The binder covers a patch of loops, strands and a short stretch of helix, where aromatic and aliphatic side chains lie beside an aspartate and a lysine. This surface belongs to an oxidoreductase molybdopterin binding domain protein from Thalassovita, and the binder is a nanobody.

Target sequence: MWKSLRRLLVTLLVASAAASGTPAMASEDGTYRIRLTGALARGQTGSISVKELEKLGLQEAEAYNPLEHRSEVYTGVLLQDLVTVLGTNAVQSLTTTAIDHYEIHFEKREWNKFRIMLATRVNGDYIGFEEKGPVRIVFPDFDPNQLEYQEMLPKWMWMITKIEFNK

Starting nanobody: QVQLQESGGGLVQAGGSLRLSCAASGSISSNYNMTWYRQAPGKQREWVATMRYSGGTAYASSVEGRFTLSRDNAKNTVYLQMNSLKPEDTAVYYCNLRVGADMYWGQGTQVTVSS

This is the structural model for those sequences.
């Protein structure tokens, strides 16, 4: 209900945050650029906007978020699809980095076993800083009764700003 | 379960120095980051600097070379030494502790740099 008012305010603040030397702020208009490094497919420019990410194979899933104790509708791109489109055939793992330089490593076997989504939207809206944007990692099929999903809880990342494609 | 307390803010003239402290109480597991963010009036909160559990540090380009992190592990405290302060460093500075997917915020400390 009140998201339209908050979106308007955040949009104005994001426009101000484009100033020199300041780390990029999460954006509610999808223009924030995520850094890409490592074994990238030919023609990749070393960054990608949230809007450009959505062109890689957009999916939607209603999922329970065990960290926030509620269900939300996530829109985003699966890590498997991300690697297929942006990476070389040599990619075996990803390192994702949050704005605070916290890093999580994902192995190829993990994104082949689990649906792991790089979420670009929550409940239809781009993800601002206050919602831990610009992108988040979620596991749409999270099952609290499976040990392997419980072990993945630290990999529910947020505020992701860089993705490294590792051979 | 974890509480953070910032201190050391104040009013200082341009070119001056301040040292901020962020003390954590409660039980903290390994694999944490302690991070300083700042928020100027009318602007979004921005990342300033991070101390990883391993001791590695990273800084925003706008503060690199002027701000230095250090820590006292016995006190679970991270310090931000801020030198050569500029009016554009004026903000509320927030300490943040990340432990895996969890995060905790302090209440903030005001830094004001007059020209």
């Amino acid at each position: 209900m009140w998201k339209s008012l908050r979106r308007l305010l955040v949009t104005l603040l994001v426009a101000s945050a484009a100033a020199s030397g300041t780390p990029a702020m999460a954006s509610e208009d999808g223009t924030y650029r995520i850094r890409l490094t490592g074994a990238l497919a030919r023609g990749q420019t070393g960054s990608i906007s949230v809007k450009e990410l959505e062109k890689l194979g957009l999916q939607e899933a209603e999922a329970y978020n065990p960290l926030e104790h509620r269900s939300e509708v996530y829109t985003g791109v699966l890590l498997q699809d991300l690697v297929t489109v942006l990476g070389t055939n040599a990619v075996q793992s990803l390192t994702t980095t949050a704005i605070d330089h916290y890093e999580i490593h994902f192995e190829k076997r993990e994104w082949n076993k689990f649906r792991i989504m790089l979420a670009t939207r929550v409940n239809g809206d781009y993800i601002g800083f206050e919602e831990k944007g610009p992108v988040r990692i979620v596991f749409p099929d999270f099952d609290p009764n499976q040990l392997e999903y419980q072990e993945m809880l630290p990999k529910w990342m947020w505020m992701i700003t860089k993705i490294e494609f590792n051979k | 379960q974890v509480q953070l307390q910032e201190s050391g803010g104040g009013l200082v003239q341009a070119g001056g120095s301040l040292r901020l402290s962020c003390a954590a109480s409660g039980s903290i597991s390994s694999n944490y980051n302690m991070t300083w963010y700042r928020q100027a009036p009318g602007k979004q909160r921005e990342w300033v600097a991070t101390m990883r559990y391993s001791g590695g540090t990273a800084y925003a380009s706008s503060v690199e070379g002027r701000f230095t992190l250090s820590r006292d592990n016995a006190k679970n405290t991270v310090y931000l030494q801020m030198n050569s302060l500029k009016p554009e460093d004026t903000a509320v500075y927030y300490c943040n502790l990340r432990v895996g997917a969890d995060m905790y915020w302090g209440q903030g400390t005001q830094v004001t740099v007059s020209s």

Numbering runs sequentially along each chain, without an antibody scheme. All structures and binding outcomes here are computed predictions, not measurements. Each round makes swaps in the reference, the best design so far, and is compared with it.

Problem: What does T50G + A101D do to the starting nanobody?

Solution: It makes a much poorer predicted binder, with no reliable placement. In the reference, T50 in CDR2 hydrogen-bonds to the backbone of target D100, while A101 in CDR3 rests against target L67. Losing the hydroxyl or putting a charge beside leucine could each be responsible.

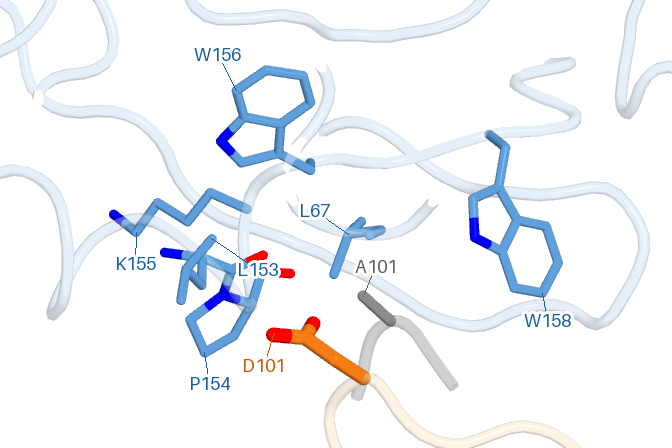
A101D, overlaid on the reference pose near target L67 and W158, with the old side chain gray, the new one orange and target residues blue. Each close-up shows one of several predicted models, with close polar atoms joined by dashes; the text counts only contacts that most of the models share.

Problem: How does T50I + D102A fare?

Solution: This too is a much poorer predicted binder, and its position is uncertain. Isoleucine cannot make T50's hydrogen bond, and binder D102 in CDR3 only grazes target W158. Either swap may contribute.

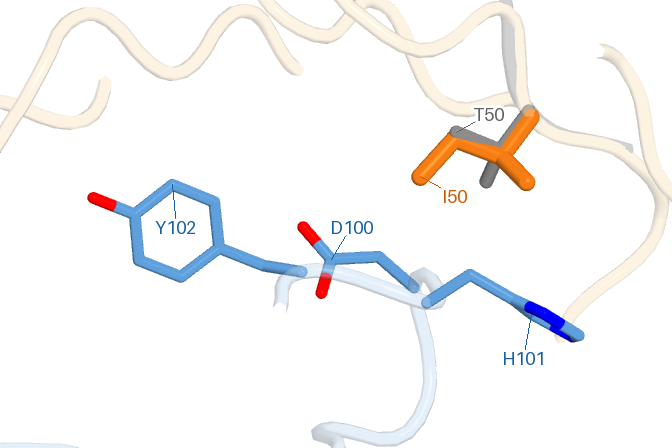
T50I, overlaid on the reference pose near target D100, H101 and Y102.

Problem: What follows from R98A?

Solution: Predicted binding is far poorer, with no dependable pose. R98 in CDR3 forms a salt bridge with target D100 and lies against target Y102 and W158. Alanine has neither the charge nor the reach, which probably explains the loss.

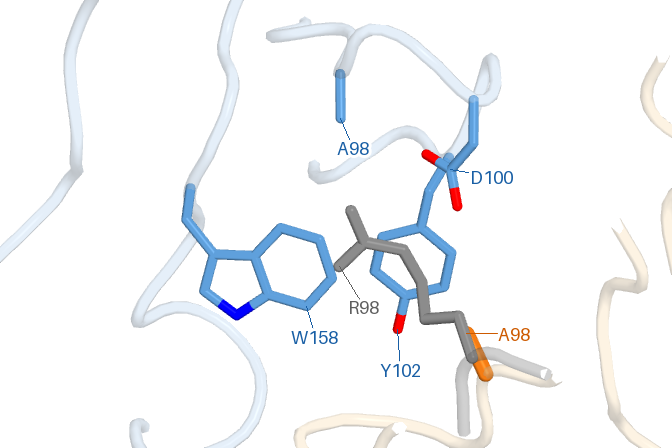
R98A, overlaid on the reference pose near target D100, Y102 and W158.

Problem: How does N33A + G100A compare?

Solution: The pair gives a much poorer predicted binder that cannot be placed reliably. Alanine removes the CDR1 amide that hydrogen-bonds to the backbone of target D100. Binder G100 in CDR3 only brushes target Y102, and the two effects cannot be separated.

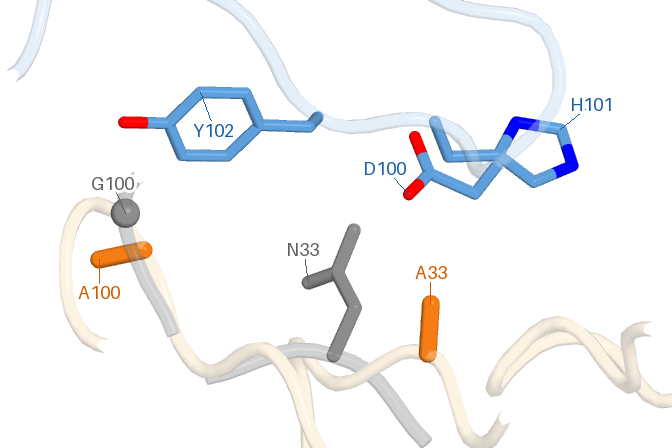
N33A + G100A, near target D100, H101 and Y102.

Problem: What is the effect of R52T?

Solution: The result is a far poorer predicted binder with an unresolved pose. R52 in CDR2 only skims target H101 and E103, so its contacts do not explain a loss this large.

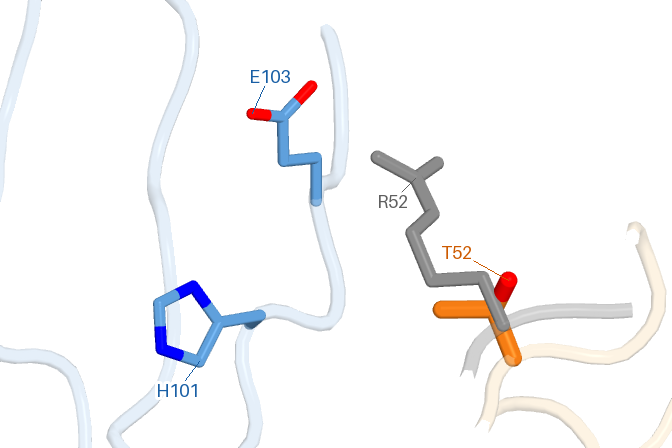
R52T, near target H101 and E103.

Problem: What happens with T35S + A58N?

Solution: This is a better predicted binder and becomes the reference. N58 in CDR2 keeps alanine's contact with target H101 and adds a hydrogen bond to it. In CDR1, the smaller S35 eases away from target D100, and as the pose shifts, framework W47 settles against that aspartate. Either swap or both could supply the gain.

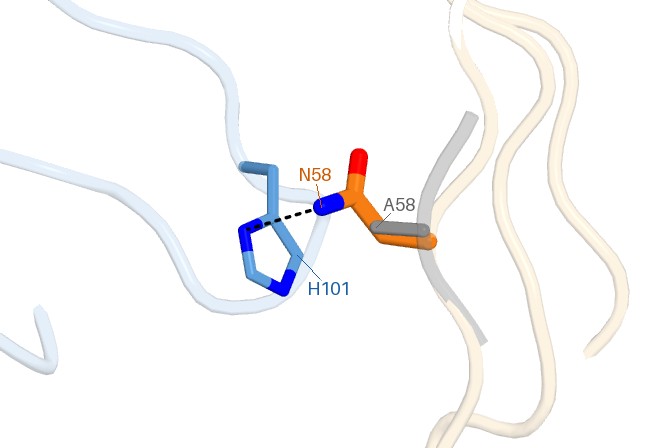
A58N, beside target H101.

Problem: What does S35L do?

Solution: It yields a much poorer predicted binder with no trustworthy pose. S35 sits at the edge of target D100. Since serine and threonine can both be accommodated, leucine is probably too bulky or too nonpolar here.

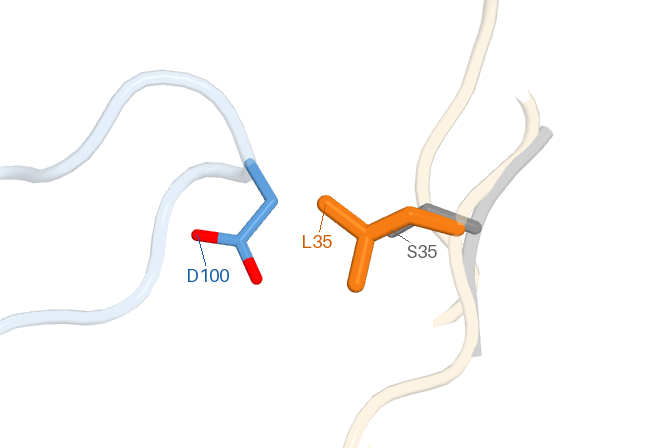
S35L, overlaid on the reference pose beside target D100.

Problem: How does N33G + T50R fare?

Solution: Predicted binding is far poorer, and the placement is unclear. Both original side chains hydrogen-bond to the backbone of target D100. Glycine removes one, and arginine may crowd the other's site despite its complementary charge.

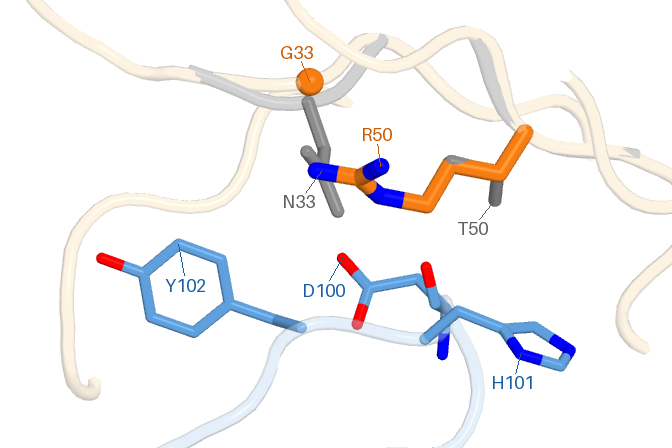
N33G + T50R, overlaid on the reference pose near target D100, H101 and Y102.

Problem: What comes of R98F?

Solution: The variant is a much poorer predicted binder, without a settled pose. In this reference, R98 both pairs with target D100 and hydrogen-bonds to the backbone of target W158. Phenylalanine might suit the aromatic neighbors, but it can make neither bond.

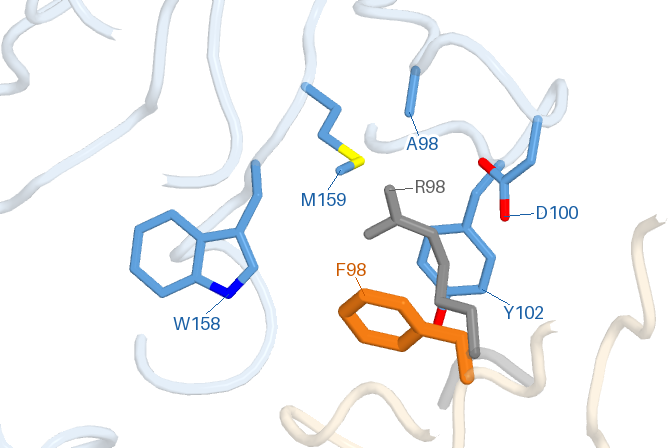
R98F, overlaid on the reference pose near target D100, Y102 and W158.

Problem: How does N58T compare?

Solution: It is a poorer predicted binder. Threonine still touches target H101 but loses the hydrogen bond, and a new one from binder R52 to that residue's backbone does not compensate. Asparagine's longer reach seems useful.

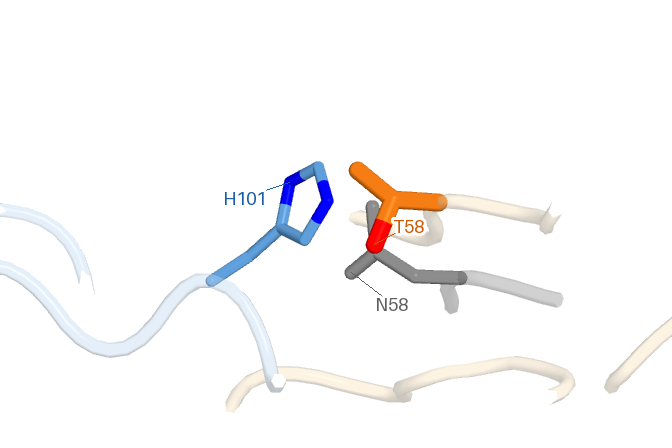
N58T, beside target H101.

Problem: What is the effect of S35T + M103E?

Solution: Together they make a far poorer predicted binder. T35, like serine, only grazes target D100. E103 in CDR3 trades methionine's contact with target M159 for a salt bridge to target K132 and contact with W158. However, the pose shifts, binder A101 loses its backbone hydrogen bond to target W158, and framework W105 leaves target F129. These losses may outweigh the new bridge.

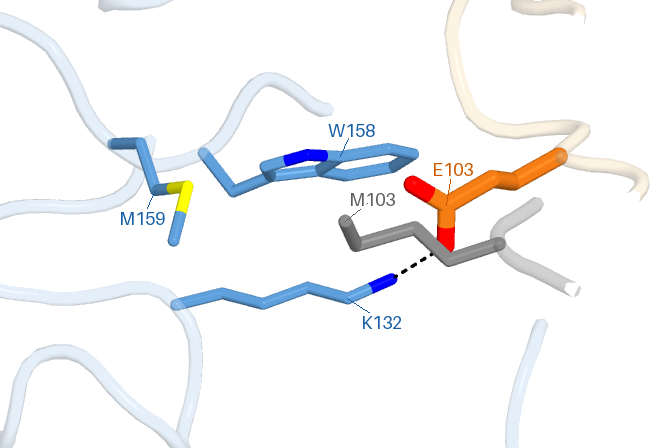
M103E, near target K132, W158 and M159.

Problem: What happens with M103D?

Solution: A better predicted binder results, and it becomes the reference. D103 also leaves target M159, pairs with target K132 and lies against W158. The pose shifts without the previous round's losses. The shorter acid may fit better, though glutamate was tested only alongside S35T.

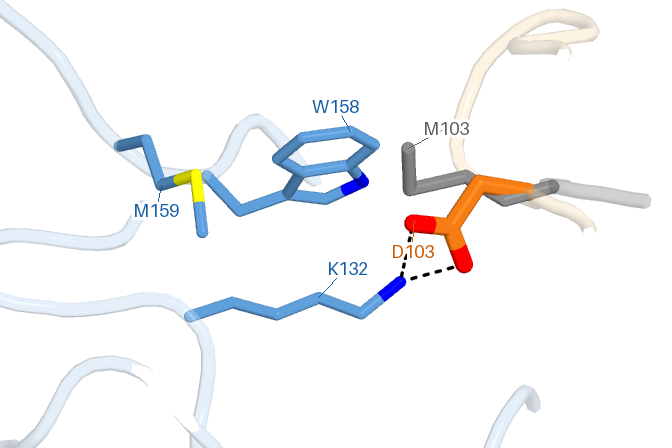
M103D, near target K132, W158 and M159.

Problem: What does A101G do?

Solution: Glycine makes a poorer predicted binder. The backbone hydrogen bond to target W158 survives, but contact with target L67 and W156 disappears. Binder T50 regains its bond to the backbone of target D100 in the shifted pose, yet the missing methyl group apparently matters more.

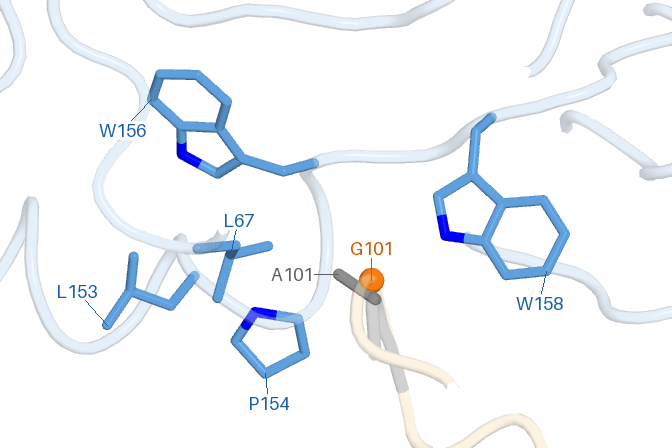
A101G, near target L67, W156 and W158.

Problem: How does N33S fare?

Solution: It is a much poorer predicted binder and has no reliable placement. Serine is polar but may be too short to reach the backbone of target D100. This single swap suggests that losing N33 could also account for the earlier alanine and glycine results.

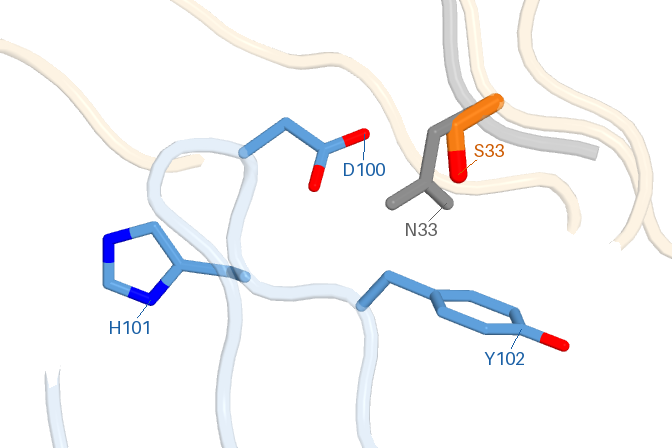
N33S, overlaid on the reference pose near target D100, H101 and Y102.

Problem: What follows from R98L + G100N?

Solution: Predicted binding is far poorer, with the pose left uncertain. Leucine cannot keep R98's salt bridge to target D100. That fits the other R98 swaps and leaves the effect of binder N100, near target Y102, unknown.

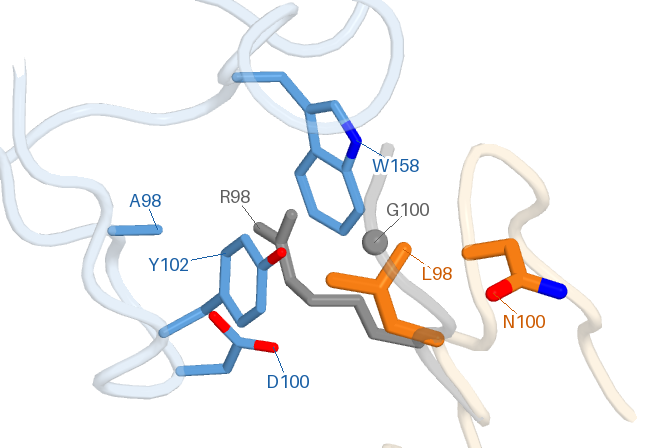
R98L + G100N, overlaid on the reference pose near target D100, Y102 and W158.

Problem: How does R98W compare?

Solution: Tryptophan gives a much poorer predicted binder with no dependable pose. Its large ring offers surface for target Y102 and W158 but no positive charge for target D100. Bulk appears to be no substitute for the salt bridge.

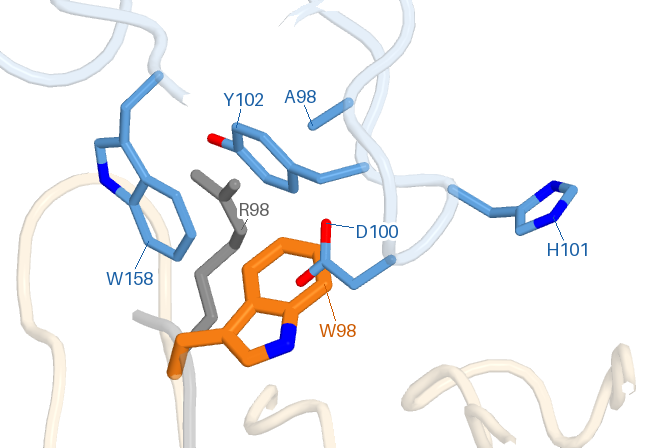
R98W, overlaid on the reference pose near target D100, Y102 and W158.

Problem: What is the effect of G100D + D102F?

Solution: This pair makes a better predicted binder and becomes the reference. The binder's new D100 hydrogen-bonds to target Y102, which glycine only brushed, and touches target P154. Binder F102 rests against target L67, a nonpolar partner better suited to a ring than to aspartate. Both changes look helpful, but neither is tested alone.

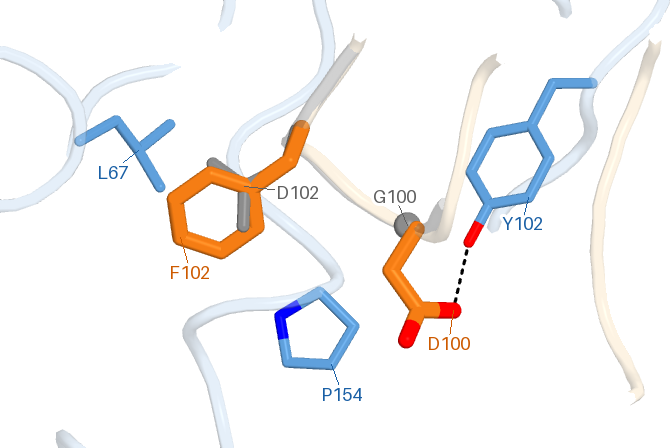
G100D + D102F, near target L67, Y102 and P154.

The best design overall carries T35S + A58N + G100D + D102F + M103D. It is a far better predicted binder than the start, and its interface is modelled with confidence.

Final nanobody: QVQLQESGGGLVQAGGSLRLSCAASGSISSNYNMSWYRQAPGKQREWVATMRYSGGTNYASSVEGRFTLSRDNAKNTVYLQMNSLKPEDTAVYYCNLRVDAFDYWGQGTQVTVSS

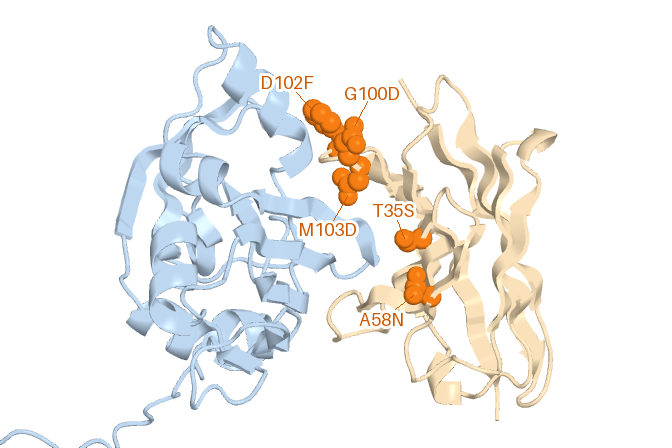
The final complex, with the target pale blue, the binder pale orange and the side chains that differ from the start as orange spheres.

The predictions favor a binder built around target D100, with arginine at binder position 98 for the salt bridge and asparagine at 33 for hydrogen bonding. Nearby, they favor a small polar residue at 35, asparagine at 58 for target H101, and keeping R52. T50 is also worth retaining, although it is never changed alone.

In CDR3, they favor alanine at 101 against target L67 and W156, and aspartate at 103 facing target K132. Aspartate at 100 and phenylalanine at 102 are supported as a pair. The framework supplies further contact, with binder Y37, R45 and W105 on target F129, and binder W47 across target I99, D100 and H101.

The changes to avoid, by these predictions, are uncharged replacements for R98, shorter side chains at 33 or 58, bulk at 35 and glycine at 101. A new salt bridge is also no guarantee of better predicted binding when neighboring contacts are lost.